# Mutating an antibody Fv against a beta/gamma crystallin

The target is a beta/gamma crystallin from an unclassified Streptomyces. Its binding site is built mainly of beta strands, with adjoining loops and a short helical stretch, and mixes aromatic side chains with charged and polar ones.

Target sequence: MALLILNRLHCNETTDGPGADDIYIKVGNERVWGEQEFGDEQERNIGVSRLFGSKVRVAVWEGDDAPSLDDRIGAFWVHSSQVGDGEQAEALTGDGSHYDLYYTVVAE

Starting antibody Fv: VH: QVQLQESGAGLVKPSETLSLTCGVAGGSMSNYFWSWIRQPPGKGLEWIGEILHDGKADYNPSLKSRVTISVDTSKSQFSLKLSSVTAADTAVYYCARYEYPDRSILRTSYWGQGTLVTVSS VL: DIQMTQSPSILSASVGDRVTITCRASQSIDYELAWYQQKPGKAPTLVIYDASTLQSGVPSRFSGTESGTEFTLTISSLQPDDFATYYCQQLSDYPDTFGQGTKLEIK

Predicted structure:
């Protein structure tokens, strides 16, 4: 097993449209964090962790009052070979946005 | 172009261990997930499990007690062992590669041609 | 486990028809769904990934759509090469699971 640690999320630019983003994060099918409000150049600590085998999906979503209208900011796969690589960043650019998600993979 | 080829015994006796090897040509084993999938004759597809080049694997819970997937990167091979087989394990066995060139999208299965393994006394 | 319920099991159609094949997931899988085509005696080949993205080299008459947990593969004008069995696969969570298949037959 490997351990995924979600460290922090930095917003460089929010999604197209008016107002701030409301962000939540899924690991696999589980919402593990959020919703949290973001404006441009804001950063928030996450501090959640999840065990996984060979790989796990991480997805960042922008929500609104009707969850069926949610937009995917981006998704990517984390895999066990990243153990020992230190803190990694993934750029996510859905809907005209730019977020950087910082995470670390460690051995269990 | 990556190419995958299954090999192993096509006939296995009940209660014995099914053993297959997938040879990988034309590409690196790193940064891909290597999978086994089976299809009983005339039926649908069942994911057996997958392995990363570091030897970490995930298995279908329905088979987990009987299945082992291994990888040997020096030989560009990965393998399947399924113990205590019965007639229900008769199927075409496929090896496959899942690619994700930039970690953001898991896409495209490259499949071997498949090999029939029959479990019969 | 996430169950994928595929319908219909058998679909008879003629060249030129518009056909649709549906998979329903037992729970949310976001957009983590792939469609495969399989011809007799051959391995499956990828048609659609991420629910709606066309795999390179696949004809544009194929398309995929999503509504909630229901996913649809559409062939807008059926060609002789399209008669095959089609499977959906969810890749959202382990174990990866397939629909039971739809055999598309010439009428």

All structures here are computed, and every verdict on binding comes from a prediction of the interface, not from a measurement. Residues are numbered sequentially along each chain, without an antibody numbering scheme. Binder residues are labelled heavy or light; all others belong to the target. Each mutant is made from the running best, initially the starting Fv.

Mutant 1. Heavy Y100I and R103S alter CDR-H3. Heavy Tyr100 lies against target His79 and hydrogen-bonds to it, while heavy Arg103 pairs backbone to backbone with Trp77 and hydrogen-bonds to target Tyr103. In predicted binding, the advantage goes to the running best. The mutant cannot be placed reliably on the target, and neither mutation can be blamed alone.

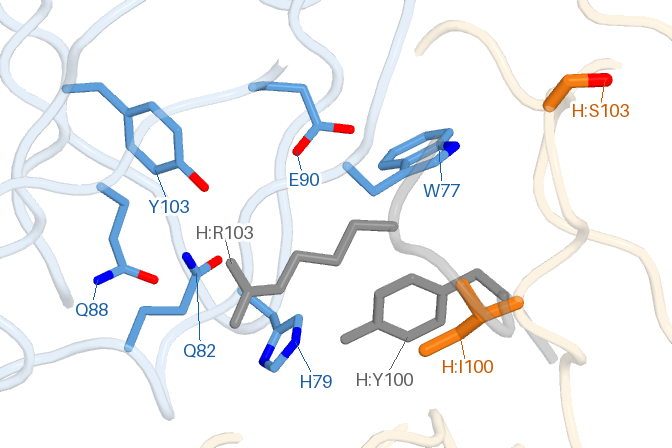
Heavy Y100I and R103S overlaid on the earlier design's pose, with old side chains gray, new ones orange, and target residues including Trp77, His79 and Tyr103 blue. Dashes in these pictures mark polar contacts in a single prediction; the text goes by what most predictions agree on, which may be fewer bonds.

Mutant 2. Heavy F33Y adds a hydroxyl to a CDR-H1 ring that rests against target Ser54, Lys55 and His79. Here the mutation lowers predicted binding. No dependable bound structure emerges, but the ring's surroundings may leave little room for an extra polar group.

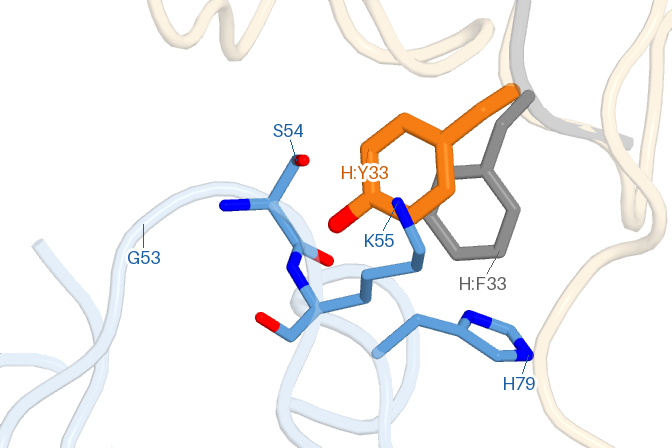
Heavy F33Y overlaid on the earlier design's pose, beside target Ser54, Lys55 and His79.

Mutant 3. Heavy F33T replaces the same ring with a small branched side chain, and light D50E lengthens a CDR-L2 acid that forms a salt bridge with target Arg72. The mutant is modelled as a compromised binder. Its contacts are uncertain, so lost packing and a displaced charge are both possible causes.

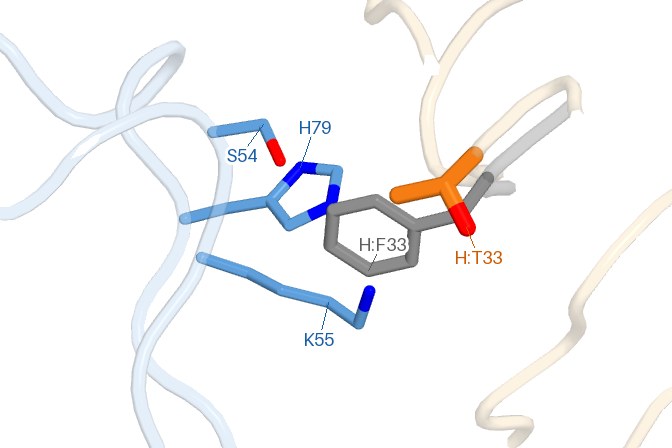
Heavy F33T with target Ser54, Lys55 and His79.

Mutant 4. Heavy Y100R exchanges the ring on target His79 for a flexible, positively charged side chain. The computed effect is to lower affinity. The bound arrangement is unresolved, though a positive charge may be unwelcome near target Lys55.

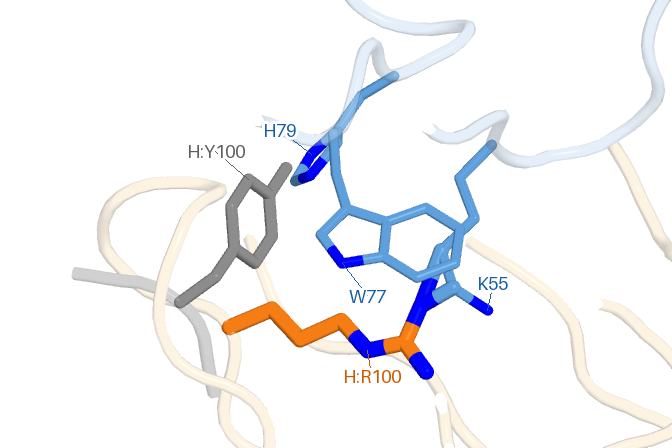
Heavy Y100R with target Lys55, Trp77 and His79.

Mutant 5. Heavy F33Q puts an amide where phenylalanine meets target Ser54, Lys55 and His79. Versus the running best, this mutant is predicted to be the weaker binder, and its position is poorly defined. Together with the tyrosine result, this suggests that the patch prefers a wholly nonpolar ring.

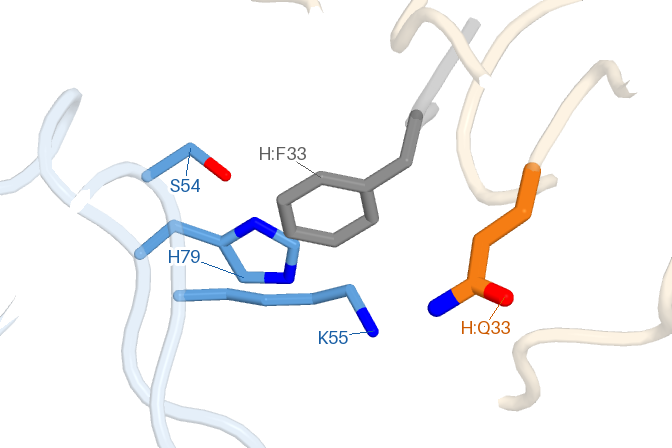
Heavy F33Q with target Ser54, Lys55 and His79.

Mutant 6. Heavy L106E changes a CDR-H3 leucine that leans on target Trp77. The mutant's predicted affinity, set against the running best, comes out behind. The model settles on no clear complex; a carboxylate, costly to strip of water, is probably a poor substitute for hydrocarbon against an indole ring.

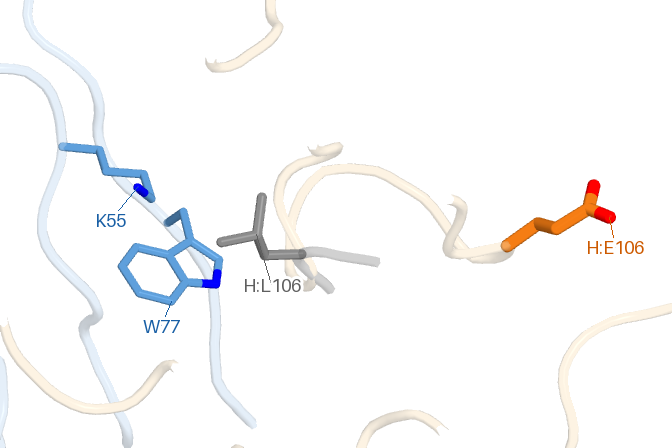
Heavy L106E overlaid on the earlier design's pose, beside target Lys55 and Trp77.

Mutant 7. Light S92L replaces a CDR-L3 serine that hydrogen-bonds to target Asn29. In predicted binding, the advantage goes to the mutant, which becomes the running best. The leucine fits against Gly28, Asn29 and Arg57, and light Gln27 gains a hydrogen bond to Asn29. The likely benefit is that a larger side chain covers more surface while Asn29 still has a polar partner.

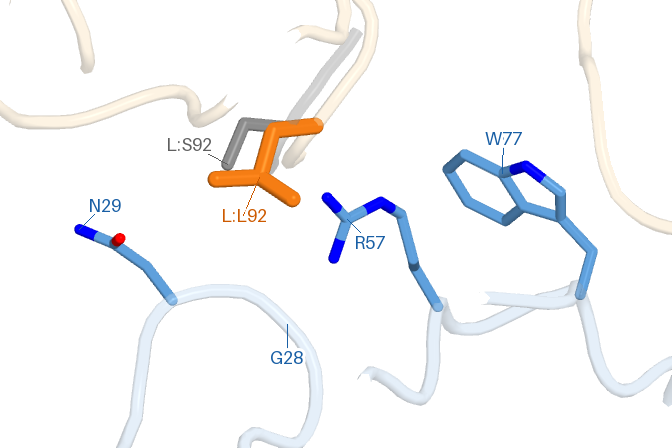
Light S92L with target Gly28, Asn29 and Arg57.

Mutant 8. Heavy Y100I removes the tyrosine bonded to target His79, and light L92S withdraws the leucine from Gly28, Asn29 and Arg57. Here the pair sharply lowers predicted binding. The isoleucine touches His79 without a hydrogen bond; the serine regains its bond to Asn29, while light Gln27 loses its own. Undoing mutant 7 probably explains part of the fall, and the isoleucine may add to it.

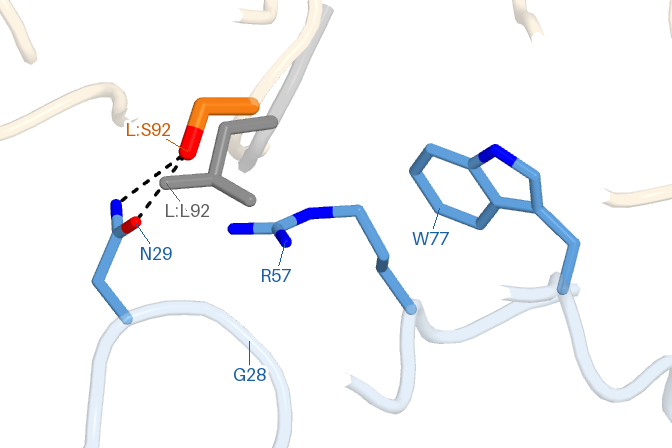
Light L92S with target Gly28, Asn29 and Arg57.

Mutant 9. Light Y31L and E32Y alter CDR-L1, where light Tyr31 contacts target Trp61 and Arg72, and light Glu32 forms salt bridges with Arg57 and Arg72. The mutant behaves in the model as a severely compromised binder, with no trustworthy placement. Removing an acid from beside these arginines is a plausible cause, although its effect cannot be separated from that of losing the neighbouring ring.

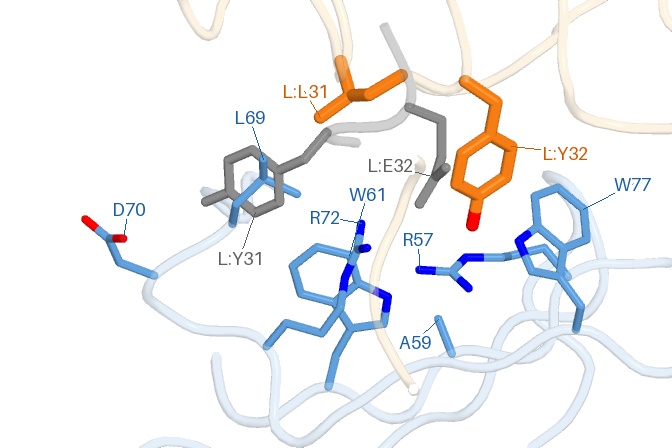
Light Y31L and E32Y with target Arg57, Trp61 and Arg72.

Mutant 10. Light L92D substitutes an acid for the leucine against target Gly28, Asn29 and Arg57. The computed effect is to lower affinity greatly, and the new contacts cannot be assigned. Although a nearby arginine might seem to invite an acid, leucine outranks both aspartate and serine, suggesting that this position rewards nonpolar packing.

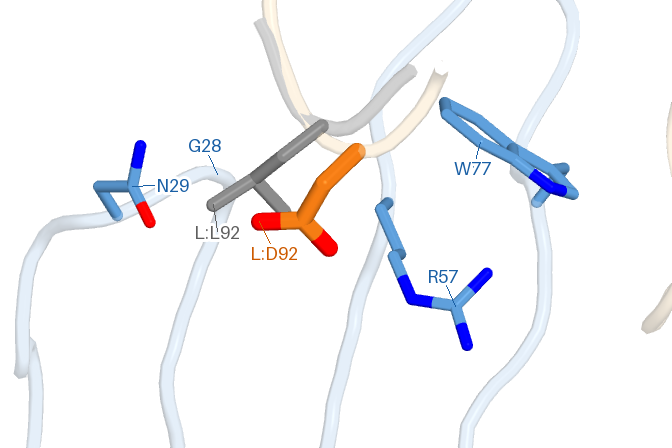
Light L92D with target Gly28, Asn29 and Arg57.

Mutant 11. Heavy E50W replaces a CDR-H2 glutamate that hydrogen-bonds to target Ser54 and pairs with the charge of Lys55; heavy R103V replaces the arginine bonded to target Trp77 and Tyr103. Versus the running best, the mutant is expected to be much the weaker binder. Its geometry is uncertain. A bulky ring in place of a salt bridge could be costly, as could the loss of the arginine's reach.

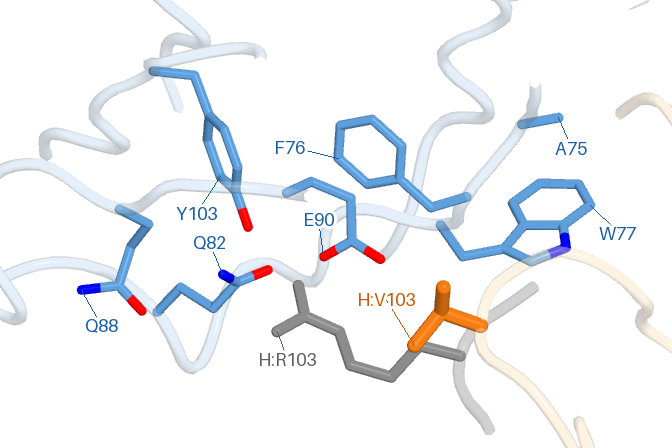
Heavy R103V with target Trp77, Glu90 and Tyr103.

Mutant 12. Heavy R103M changes that arginine alone, with its backbone bond to target Trp77 and its hydrogen bond to target Tyr103. Predicted affinity comes out behind that of the running best. Methionine keeps the backbone pairing, and the backbone of light Ser28 gains a bond to Asn29, but the link to target Tyr103 disappears. The arginine's polar tip therefore seems to matter as well as its length.

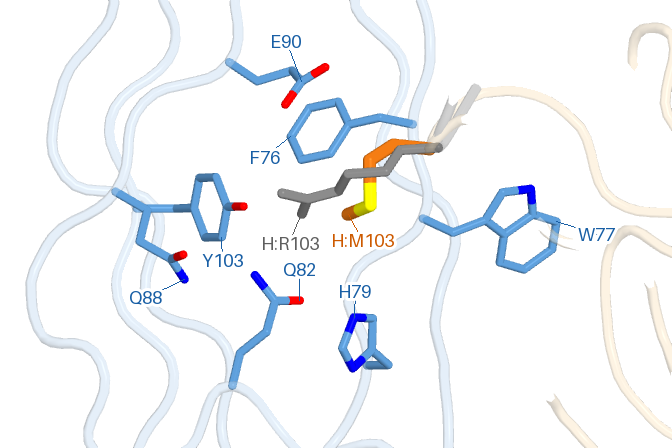
Heavy R103M with target Trp77, His79, Glu90 and Tyr103.

Mutant 13. Heavy S104R enlarges a CDR-H3 serine that only grazes target Ala75, Phe76 and Trp77. The predicted advantage in binding goes to the mutant, which is carried forward. The arginine forms a salt bridge with Glu90 and a hydrogen bond to the backbone of Ala91. Elsewhere, heavy Arg103 settles against His79, and light Asp50 loses its salt bridge to Arg72. Reaching partners too distant for serine apparently outweighs that loss.

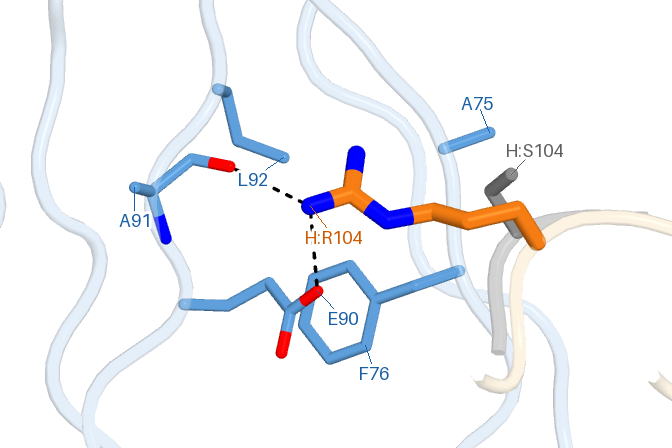
Heavy S104R with target Phe76, Glu90 and Ala91.

Mutant 14. Light D30V and E32D change neighbouring CDR-L1 acids. Both lie against target Arg57 and form salt bridges with it; light Asp30 also pairs with Lys26 and touches Trp61. Here the mutations lower predicted binding by a wide margin. Light Asp32 keeps its bridge, whereas light Val30 offers only packing against Trp61 and Arg72. Lost charge pairing is a likely cause, but the shorter acid may contribute, as may heavy Arg103 losing contact with His79.

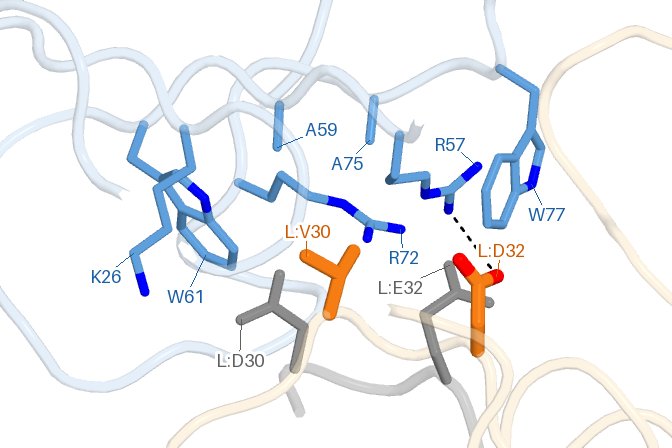
Light D30V and E32D with target Lys26, Arg57, Trp61 and Arg72.

Mutant 15. Heavy L52G and D54N alter CDR-H2. Heavy Leu52 covers target Ser80 and Ser81 in the helical stretch, and heavy Asp54 hydrogen-bonds to Ser80 and the backbone of Ser81. The mutant is modelled as a badly compromised binder. Glycine makes no lasting contact, and asparagine keeps the Ser80 bond but merely rests against Ser81. Heavy Lys56 also leaves Ser80, and heavy Glu50 loses its bond to Ser54, so the pair appears to loosen the loop's hold.

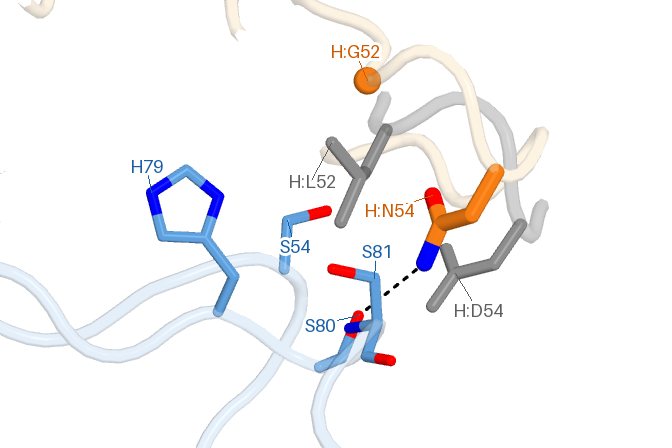
Heavy L52G and D54N with target Ser54, His79, Ser80 and Ser81.

Mutant 16. Heavy Y98S and Y100I remove rings from CDR-H3: heavy Tyr98 just brushes target Lys55, and heavy Tyr100 now touches His79 without a hydrogen bond. The computed effect is to raise affinity greatly, and both mutations are kept. The serine has no steady target partner, the isoleucine lies against Trp77, and heavy Arg104 gains packing against Phe76 and Glu90. Smaller side chains may let the loop seat more closely. Heavy Y100I also appears in mutants 1 and 8, so its value may depend on context, and neither mutation earns sole credit.

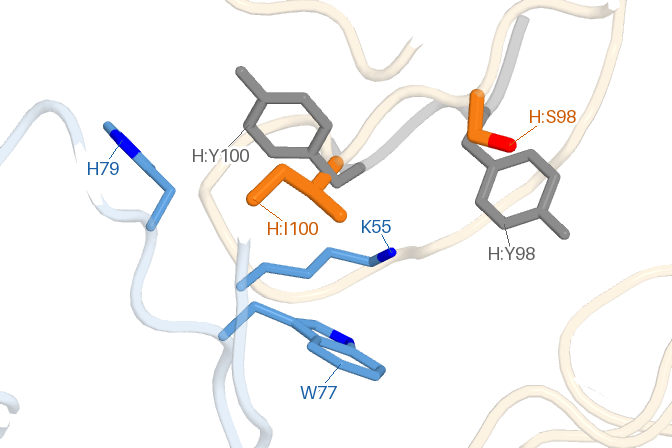
Heavy Y98S and Y100I with target Lys55, Trp77 and His79.

Mutant 17. Light Y31R replaces a CDR-L1 tyrosine that now contacts only target Arg72. Predicted affinity comes out about even, and the running best is retained. The new arginine scarcely meets Arg72, which suggests that the ring's contact adds little in this setting.

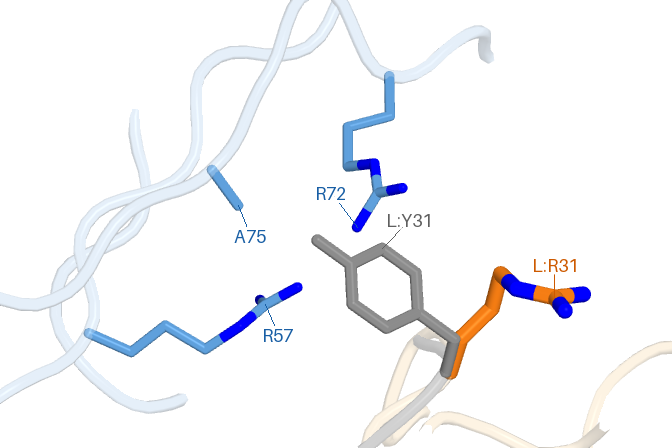
Light Y31R with target Arg57, Arg72 and Ala75.

The best design overall is mutant 16, which carries light S92L and heavy Y98S, Y100I and S104R. It is predicted to bind far better than the starting Fv, and its interface is modelled with confidence.

Final Fv: VH: QVQLQESGAGLVKPSETLSLTCGVAGGSMSNYFWSWIRQPPGKGLEWIGEILHDGKADYNPSLKSRVTISVDTSKSQFSLKLSSVTAADTAVYYCARSEIPDRRILRTSYWGQGTLVTVSS VL: DIQMTQSPSILSASVGDRVTITCRASQSIDYELAWYQQKPGKAPTLVIYDASTLQSGVPSRFSGTESGTEFTLTISSLQPDDFATYYCQQLLDYPDTFGQGTKLEIK

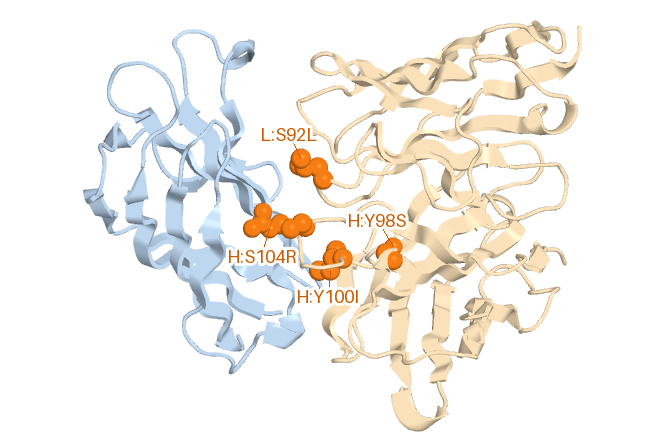
The whole final complex, with the target pale blue, the binder pale orange, and side chains that differ from the start as orange spheres.

Against this target, the predictions favor nonpolar packing flanked by matched charges. Heavy Phe33 supplies a plain ring against Ser54, Lys55 and His79, heavy Leu106 covers Trp77, and light Leu92 meets Asn29 and Arg57. Heavy Ile100 also reaches Trp77, though it is favored only in the design that includes heavy Ser98 and Arg104.

The favored charges mirror the target's: acids at light 30 and 32 face the Arg57 and Arg72 patch, heavy Glu50 faces Lys55, and arginines at heavy 103 and 104 reach Glu90 while bonding to target Tyr103 and the Ala91 backbone, respectively. Heavy Leu52 and Asp54 hold the helical stretch. Support for that pair and for the other acids comes from modelled contacts and double mutants, so their individual roles are less certain.

Light 31 appears more tolerant. The predictions disfavor polar replacements at heavy 33, arginine at heavy 100, loss of the arginine at heavy 103, and acids in place of the leucines at heavy 106 and light 92.